Reshaping a nanobody against a PE family protein

The target is a PE family protein: MSAVPQNANDVVLQLSRLSRELDERTKDLNEADVAAVNAREAAKLAEAQEFLKAEGSVDARKCKAIVATPELRLAAEVAEAGVRGLQRTIRTLQTRIDVGRTYGATIRSEAALAGSGVHGA

The starting binder is a nanobody, numbered sequentially along its chain: DVQLVESGGGLVQPGGSLRLSCAASGFTSSNAYMGWFRQAPGKEREFIGTIQLRSGYTWYAVSEKGRFTISRDNSKNTLYLQMNSLRPEDTAVYYCARIEFERGVPPEIYWGQGTLVTVSS

The two are predicted to dock like this:
């Protein structure tokens, strides 16, 4: 049932697809990193501005600044989670590519042994 | 003009299921995140999960893992939230959000009007 010659083309096509997807996710990660840095800086700046405007004890001013900047802080948290998610996706793609290369090597080894007749000492 | 419109909320019995929809219109950026949040009476808005539109990667709050699934139909610019095994503590107004990251400006968050989900026998 094993169709070693039949599986070689499928492995090549799968590896090509995975490689293209990896390239695209890498571009996405670069964009997500920039977005995360921008969002974090925007949230920090907004919090600092609200702290400077706030009155009261230092602790009260910190709380007021946090309460005043929930949307920018949320955007930063979402952006950072996106970076972590893309990193995981990229690691998964790399693992699938590694598995596919191993499977391709196995298919080639079996085909070479079948064609050469030198298998088995 | 940009708009997010949630629908699909209503009354459901504990253990039941419900699917929320969020139709997006007027947005031009493809590098955005969309997500679902909820706010129970007297509580702060709570993150449920999000999807990066370009990559399709989704991630969820730890407390919601396994019960809720976020999906999208890019051809209809619609985001979905499938909620299963609903409990009374899931009673809340559910919000769709879109977070756009544009170079050189603070992130912008767009919210829908919300749709009420009540889980009660």
């Amino acid at each position: 049932m094993s169709a070693v010659p039949q599986n070689a083309n499928d492995v090549v096509l799968q590896l090509s697809r995975l490689s293209r997807e990896l390239d695209e996710r890498t571009k996405d990660l670069n964009e997500a990193d920039v977005a995360a840095v921008n969002a974090r800086e925007a949230a920090k700046l907004a919090e600092a501005q609200e702290f400077l405007k706030a009155e009261g004890s230092v602790d009260a001013r910190k709380c007021k600044a946090i309460v005043a900047t929930p949307e920018l802080r949320l955007a930063a948290e979402v952006a950072e989670a996106g970076v972590r998610g893309l990193q995981r996706t990229i690691r998964t793609l790399q693992t699938r590519i590694d598995v596919g290369r191993t499977y391709g090597a196995t298919i080639r080894s079996e085909a070479a042994l079948a064609g050469s007749g030198v298998h088995g000492a | 003009d940009v708009q997010l419109v949630e629908s699909g909320g209503g009354l459901v019995q504990p253990g039941g299921s419900l699917r929320l929809s969020c139709a997006a219109s007027g947005f031009t950026s493809s590098n955005a995140y969309m997500g679902w949040f909820r706010q129970a009476p007297g509580k702060e808005r709570e993150f449920i999960g999000t999807i990066q539109l370009r990559s399709g990667y989704t991630w969820y709050a730890v407390s919601e893992k396994g019960r809720f699934t976020i999906s999208r139909d890019n051809s209809k610019n619609t985001l979905y939230l499938q909620m299963n095994s609903l409990r009374p503590e899931d009673t809340a107004v559910y919000y769709c959000a879109r977070i756009e990251f544009e170079r050189g400006v603070p992130p912008e968050i767009y919210w829908g009007q919300g749709t009420l989900v009540t889980v009660s026998s």

All structures and binding effects here are computed predictions, and experiments might show something different.

1. The first candidate makes two replacements in the starting design, which serves as the reference until something outperforms it: T50->V in the binder's CDR2 loop and P107->G in CDR3. T50 rests against target V78, and P107 against target A39 and A75. The result is a far poorer predicted binder, and neither replacement is kept. No reliable binding pose emerges, so there are no new contacts to inspect. Valine removes a hydroxyl, while glycine removes a nonpolar ring and loosens the backbone, and either change could be responsible.

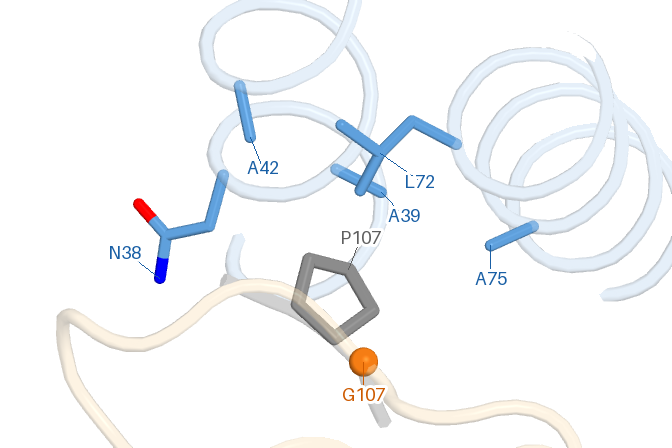
The binder's P107->G replacement near target A39, L72 and A75, with the old side chain in gray, the new residue in orange and the target's residues in blue. Dashes in these pictures mark polar contacts in a single prediction; only those that persist from model to model count as bonds in the text.

2. Next, Y33->I in CDR1 is paired with P107->M. The tyrosine lies over target V78 and G82, and the proline over A39 and A75. This candidate is far inferior to the reference by the score, and its placement on the target is uncertain. Isoleucine may cover the flat surface at G82 less well than an aromatic ring, or methionine may be too long for the proline's site. The pair cannot separate these possibilities.

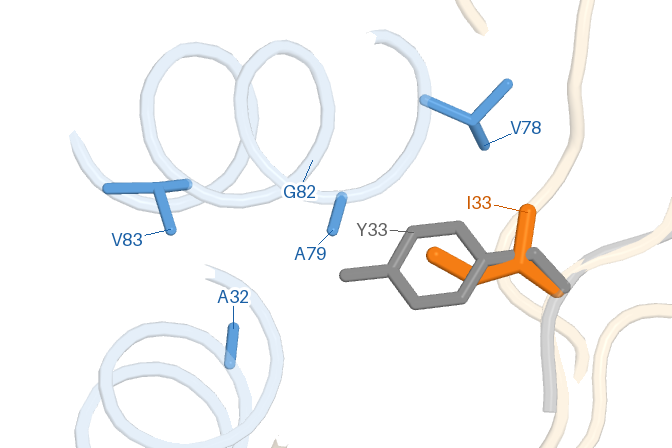
Y33->I, overlaid on the reference pose, near target V78, A79 and G82.

3. I109->P changes a single CDR3 residue, one that leans on target E71. It is predicted to be strongly deleterious, and the modelled complex is too uncertain to read. Proline has less reach than isoleucine, restricts the backbone and lacks an amide hydrogen, so it could both lose the contact and distort the end of the loop.

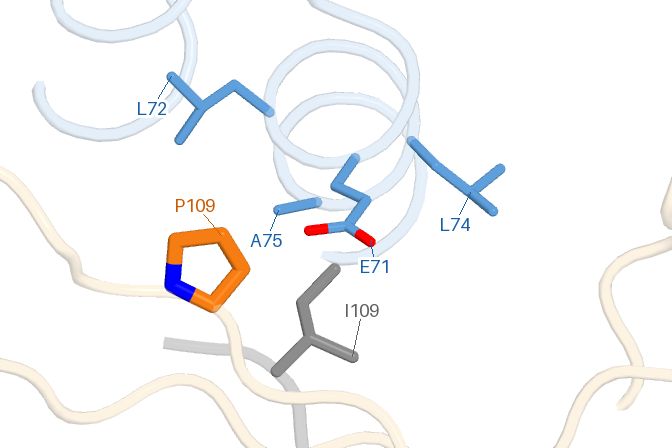
I109->P beside target E71, L74 and A75.

4. I109->A trims the same isoleucine, with its contact to target E71, down to a methyl group. Affinity is expected to fall sharply, again with no dependable pose. Alanine has none of proline's backbone restrictions, so the simplest inference from both candidates is that position 109 needs enough side chain to reach the target helix.

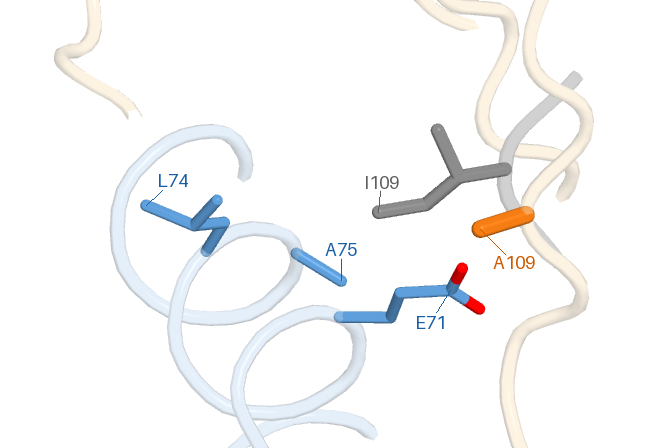
I109->A with target E71, L74 and A75.

5. E102->G removes a CDR3 glutamate that only grazes target N38. The replacement is predicted to be neutral and is not carried forward. G102 forms a backbone hydrogen bond with N38, an interaction that needs no binder side chain. The glutamate's acidic group probably contributes little, or its loss is offset by that bond.

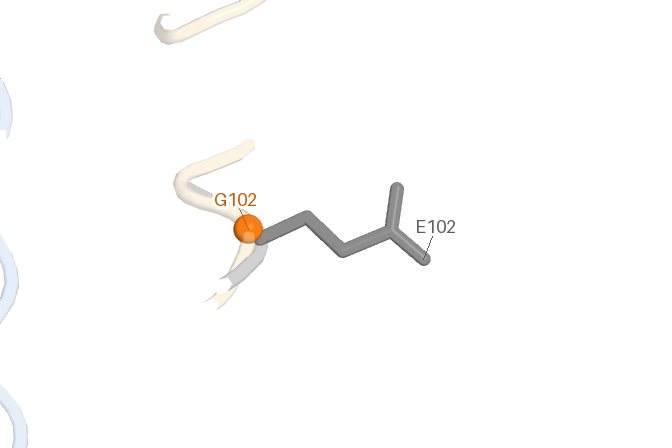
E102->G in the binder, with no target residue near enough to be drawn.

6. This candidate combines F101->L and V105->S, both in CDR3. F101 sits against target A35 and A79, while V105 has no consistent contact. It is a poorer predicted binder than the reference, and where it docks is unclear. Leucine is still hydrophobic but may span the two alanines less well than a phenyl ring does, although the serine could also be at fault.

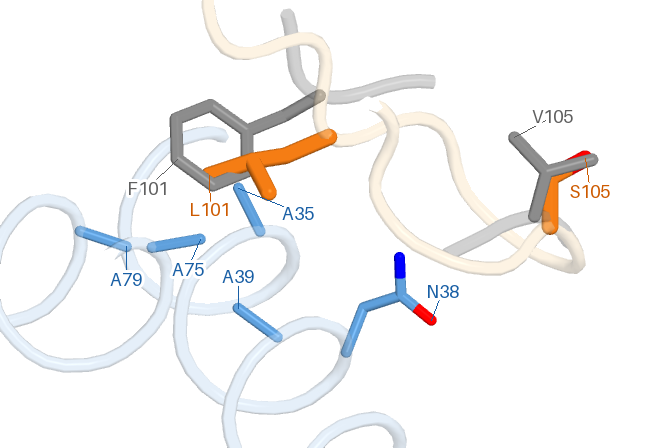
F101->L and V105->S near target A35, N38, A39, A75 and A79.

7. In CDR2, Y57->R replaces a tyrosine that lies against target G85. The change is expected to reduce affinity greatly, and it yields no trustworthy set of contacts. A glycine leaves the surface of a helix exposed, and a flat ring plausibly covers that patch better than a flexible, charged arginine.

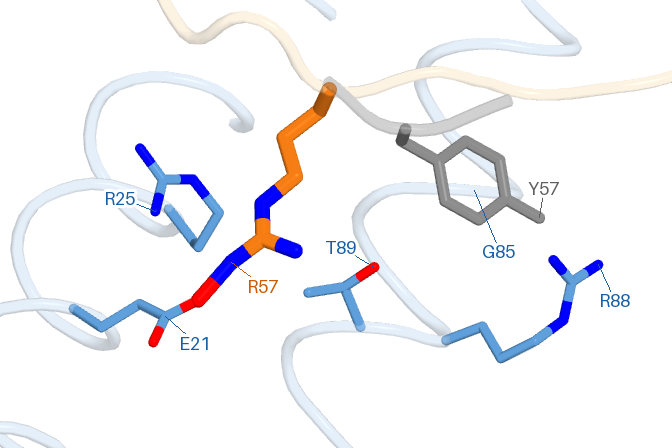
Y57->R among target R25, G85, R88 and T89.

8. F101->A, on its own, takes away the ring that touches target A35 and A79. By the score, the candidate is far inferior, and the nanobody cannot be placed with confidence. This time the loss belongs to position 101 alone. The target's alanines are small, so the binder probably has to supply the bulk that fills the space between them.

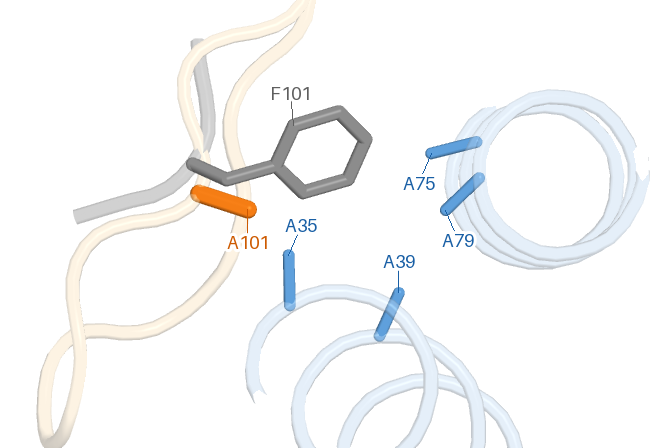
F101->A facing target A35, A39, A75 and A79.

9. V105->L and P107->Q come together, changing a valine with no regular partner and the proline that meets target A39 and A75. The pair is predicted to be highly deleterious and leaves the pose unresolved. A polar glutamine amide seems a poor match for two methyl groups, but this candidate cannot rule out an effect of the leucine.

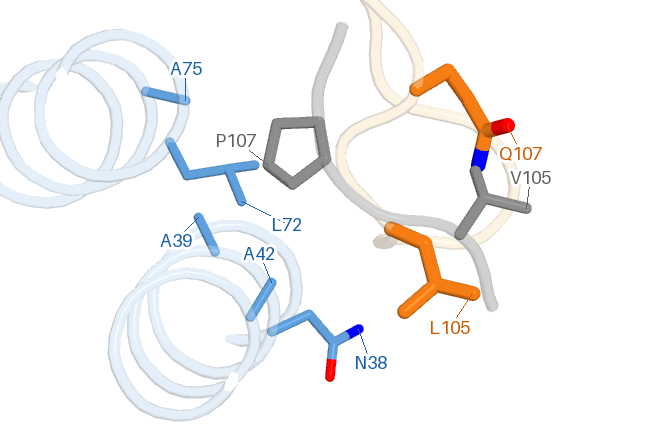
P107->Q and V105->L near target N38, A39, L72 and A75.

10. F101->Y adds a hydroxyl to the ring on target A35 and A79, and P107->D puts an acid at the site facing A39 and A75. Together they give a much poorer predicted binder, with no clear binding geometry. Burying a charge among alanines is likely to be costly. Whether tyrosine alone would be tolerated at 101 remains open.

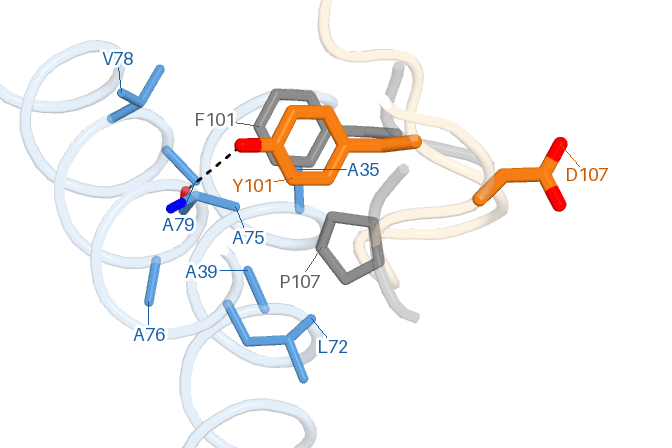
F101->Y and P107->D with target A35, A39, A75 and A79.

11. P107->N alters only the proline that contacts target A39 and A75. A large reduction in affinity is expected, so the starting design is still the reference. There is no reliable pose to examine, but changing this position is evidently enough to cause the predicted loss. Proline's compact nonpolar ring probably both fits the alanine patch and holds CDR3 in shape, a combination that glycine, methionine, glutamine, aspartate and asparagine all lack.

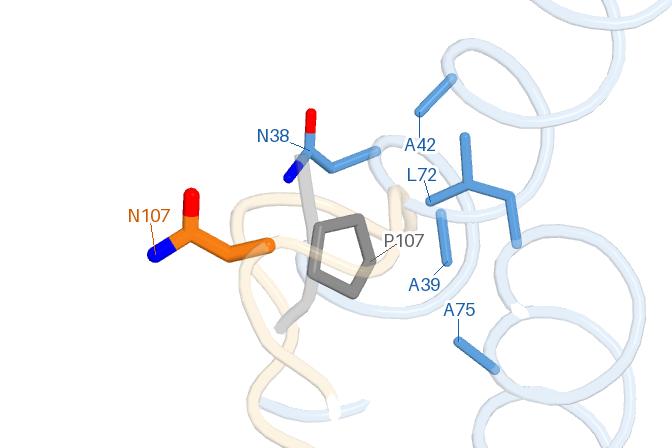
P107->N, overlaid on the reference pose, near target A39, L72 and A75.

12. E100->D shortens a CDR3 acid that has no lasting contact with the target. This candidate is superior by the score and becomes the reference. D100 has no steady target partner either, but contacts shift elsewhere. Binder Y57 now rests on target R25 and T89 instead of G85, binder I109 picks up target L74, and binder Y33 loses target V78. The shorter side chain may adjust the loop and thereby how the nanobody sits, though the contacts do not establish a cause.

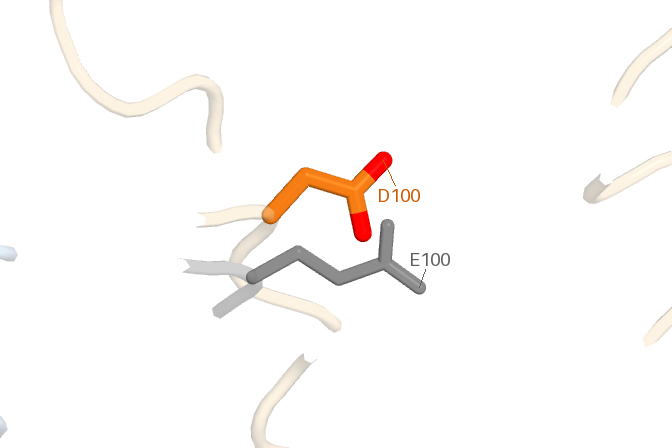
E100->D in the binder, with no target residue within drawing distance.

13. With D100 in place, Q52->S and L53->G shrink neighbouring CDR2 residues. In the reference, Q52 just brushes target D28 and E31, and L53 has no stable contact. The candidate is a far better predicted binder, and both replacements join the reference. S52 makes only slight contact with D28, but binder R54 gains a salt bridge to target E24, S55 a hydrogen bond to target D28, and W59 a hydrogen bond to the backbone of target V78. Binder I109 loses touch with target L74 and A75. A less bulky, more flexible loop probably lets R54 and S55 approach the acidic helix, although neither replacement can be credited separately.

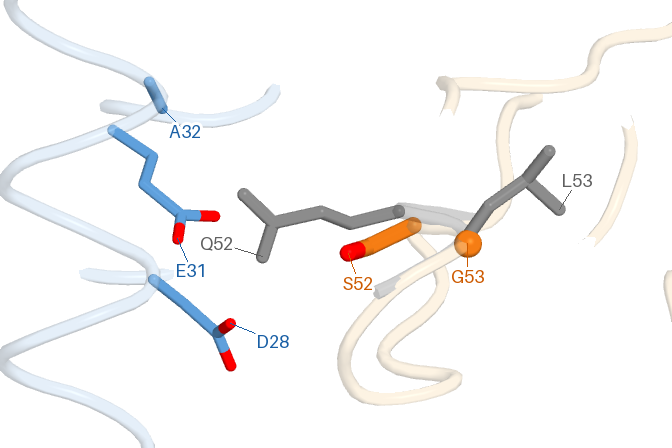
Q52->S and L53->G opposite target D28, E31 and A32.

14. V105->L is now tried alone, at a residue that in the new reference makes a backbone hydrogen bond with target N38. Predicted binding is essentially unchanged, and valine stays. L105 has no persistent target contact, which suggests that the bond is dispensable. The result also points to P107->Q as the cause of the drop in candidate 9, with the caveat that the surrounding design has since changed.

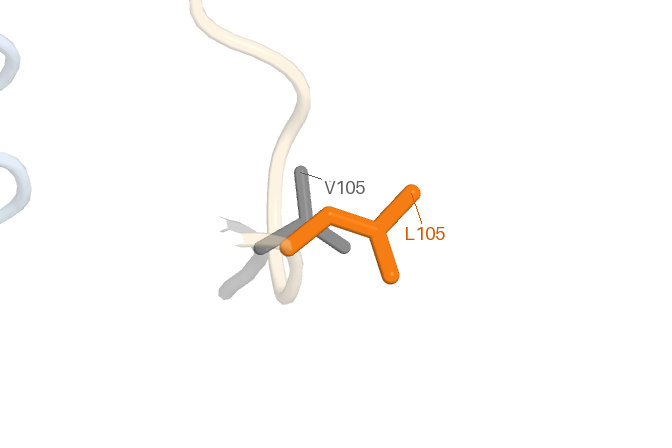
V105->L in the binder, with no target residue close enough to appear.

15. I109->Y puts an aromatic ring in place of the isoleucine that touches target E71. The effect is predicted to be neutral, so the reference stands. Y109 presses against target E71 and A75 and hydrogen bonds to their backbone. Meanwhile binder F101 gains target A39, and binder W111 loses target L74. Set beside alanine and proline, tyrosine supports the idea that this position needs bulk, while showing that added contacts need not improve a design.

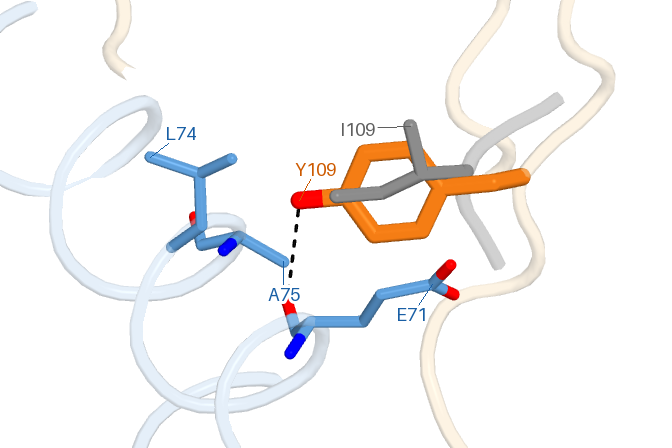
I109->Y alongside target E71, L74 and A75.

The best design is candidate 13, which carries E100->D, Q52->S and L53->G: DVQLVESGGGLVQPGGSLRLSCAASGFTSSNAYMGWFRQAPGKEREFIGTISGRSGYTWYAVSEKGRFTISRDNSKNTLYLQMNSLRPEDTAVYYCARIDFERGVPPEIYWGQGTLVTVSS

It is a far better predicted binder than the starting nanobody, and its interface is modelled with moderate confidence.

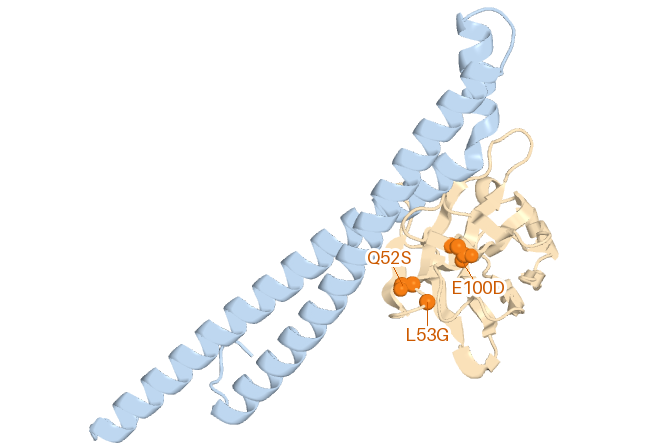
The whole final complex, with the target in pale blue, the binder in pale orange and the side chains that differ from the start as orange spheres.

Against this target, the predictions favor a binder that covers the small residues of the helices with rings and other substantial, mostly nonpolar side chains. Single replacements support phenylalanine at 101 over target A35, A75 and A79; proline at 107 against A39, L72 and A75; tyrosine at 57 among R25, G85, L86 and T89; and a large residue, isoleucine or tyrosine, at 109 beside E71. Binder F37, F47, T50, W59, I99 and W111 complete the modelled surface around target L74, V78 and A81, though none is tested alone.

At the acidic patch of target E24, D28 and E31, the favored arrangement is a positive charge at binder position 54 and a hydrogen bond donor at 55, preceded by small residues at 52 and 53. Aspartate is preferred to glutamate at 100 despite making no steady contact, while 102 tolerates glycine and 105 tolerates leucine. The predictions argue against shrinking F101 or I109, putting arginine at 57, or giving up the proline at 107.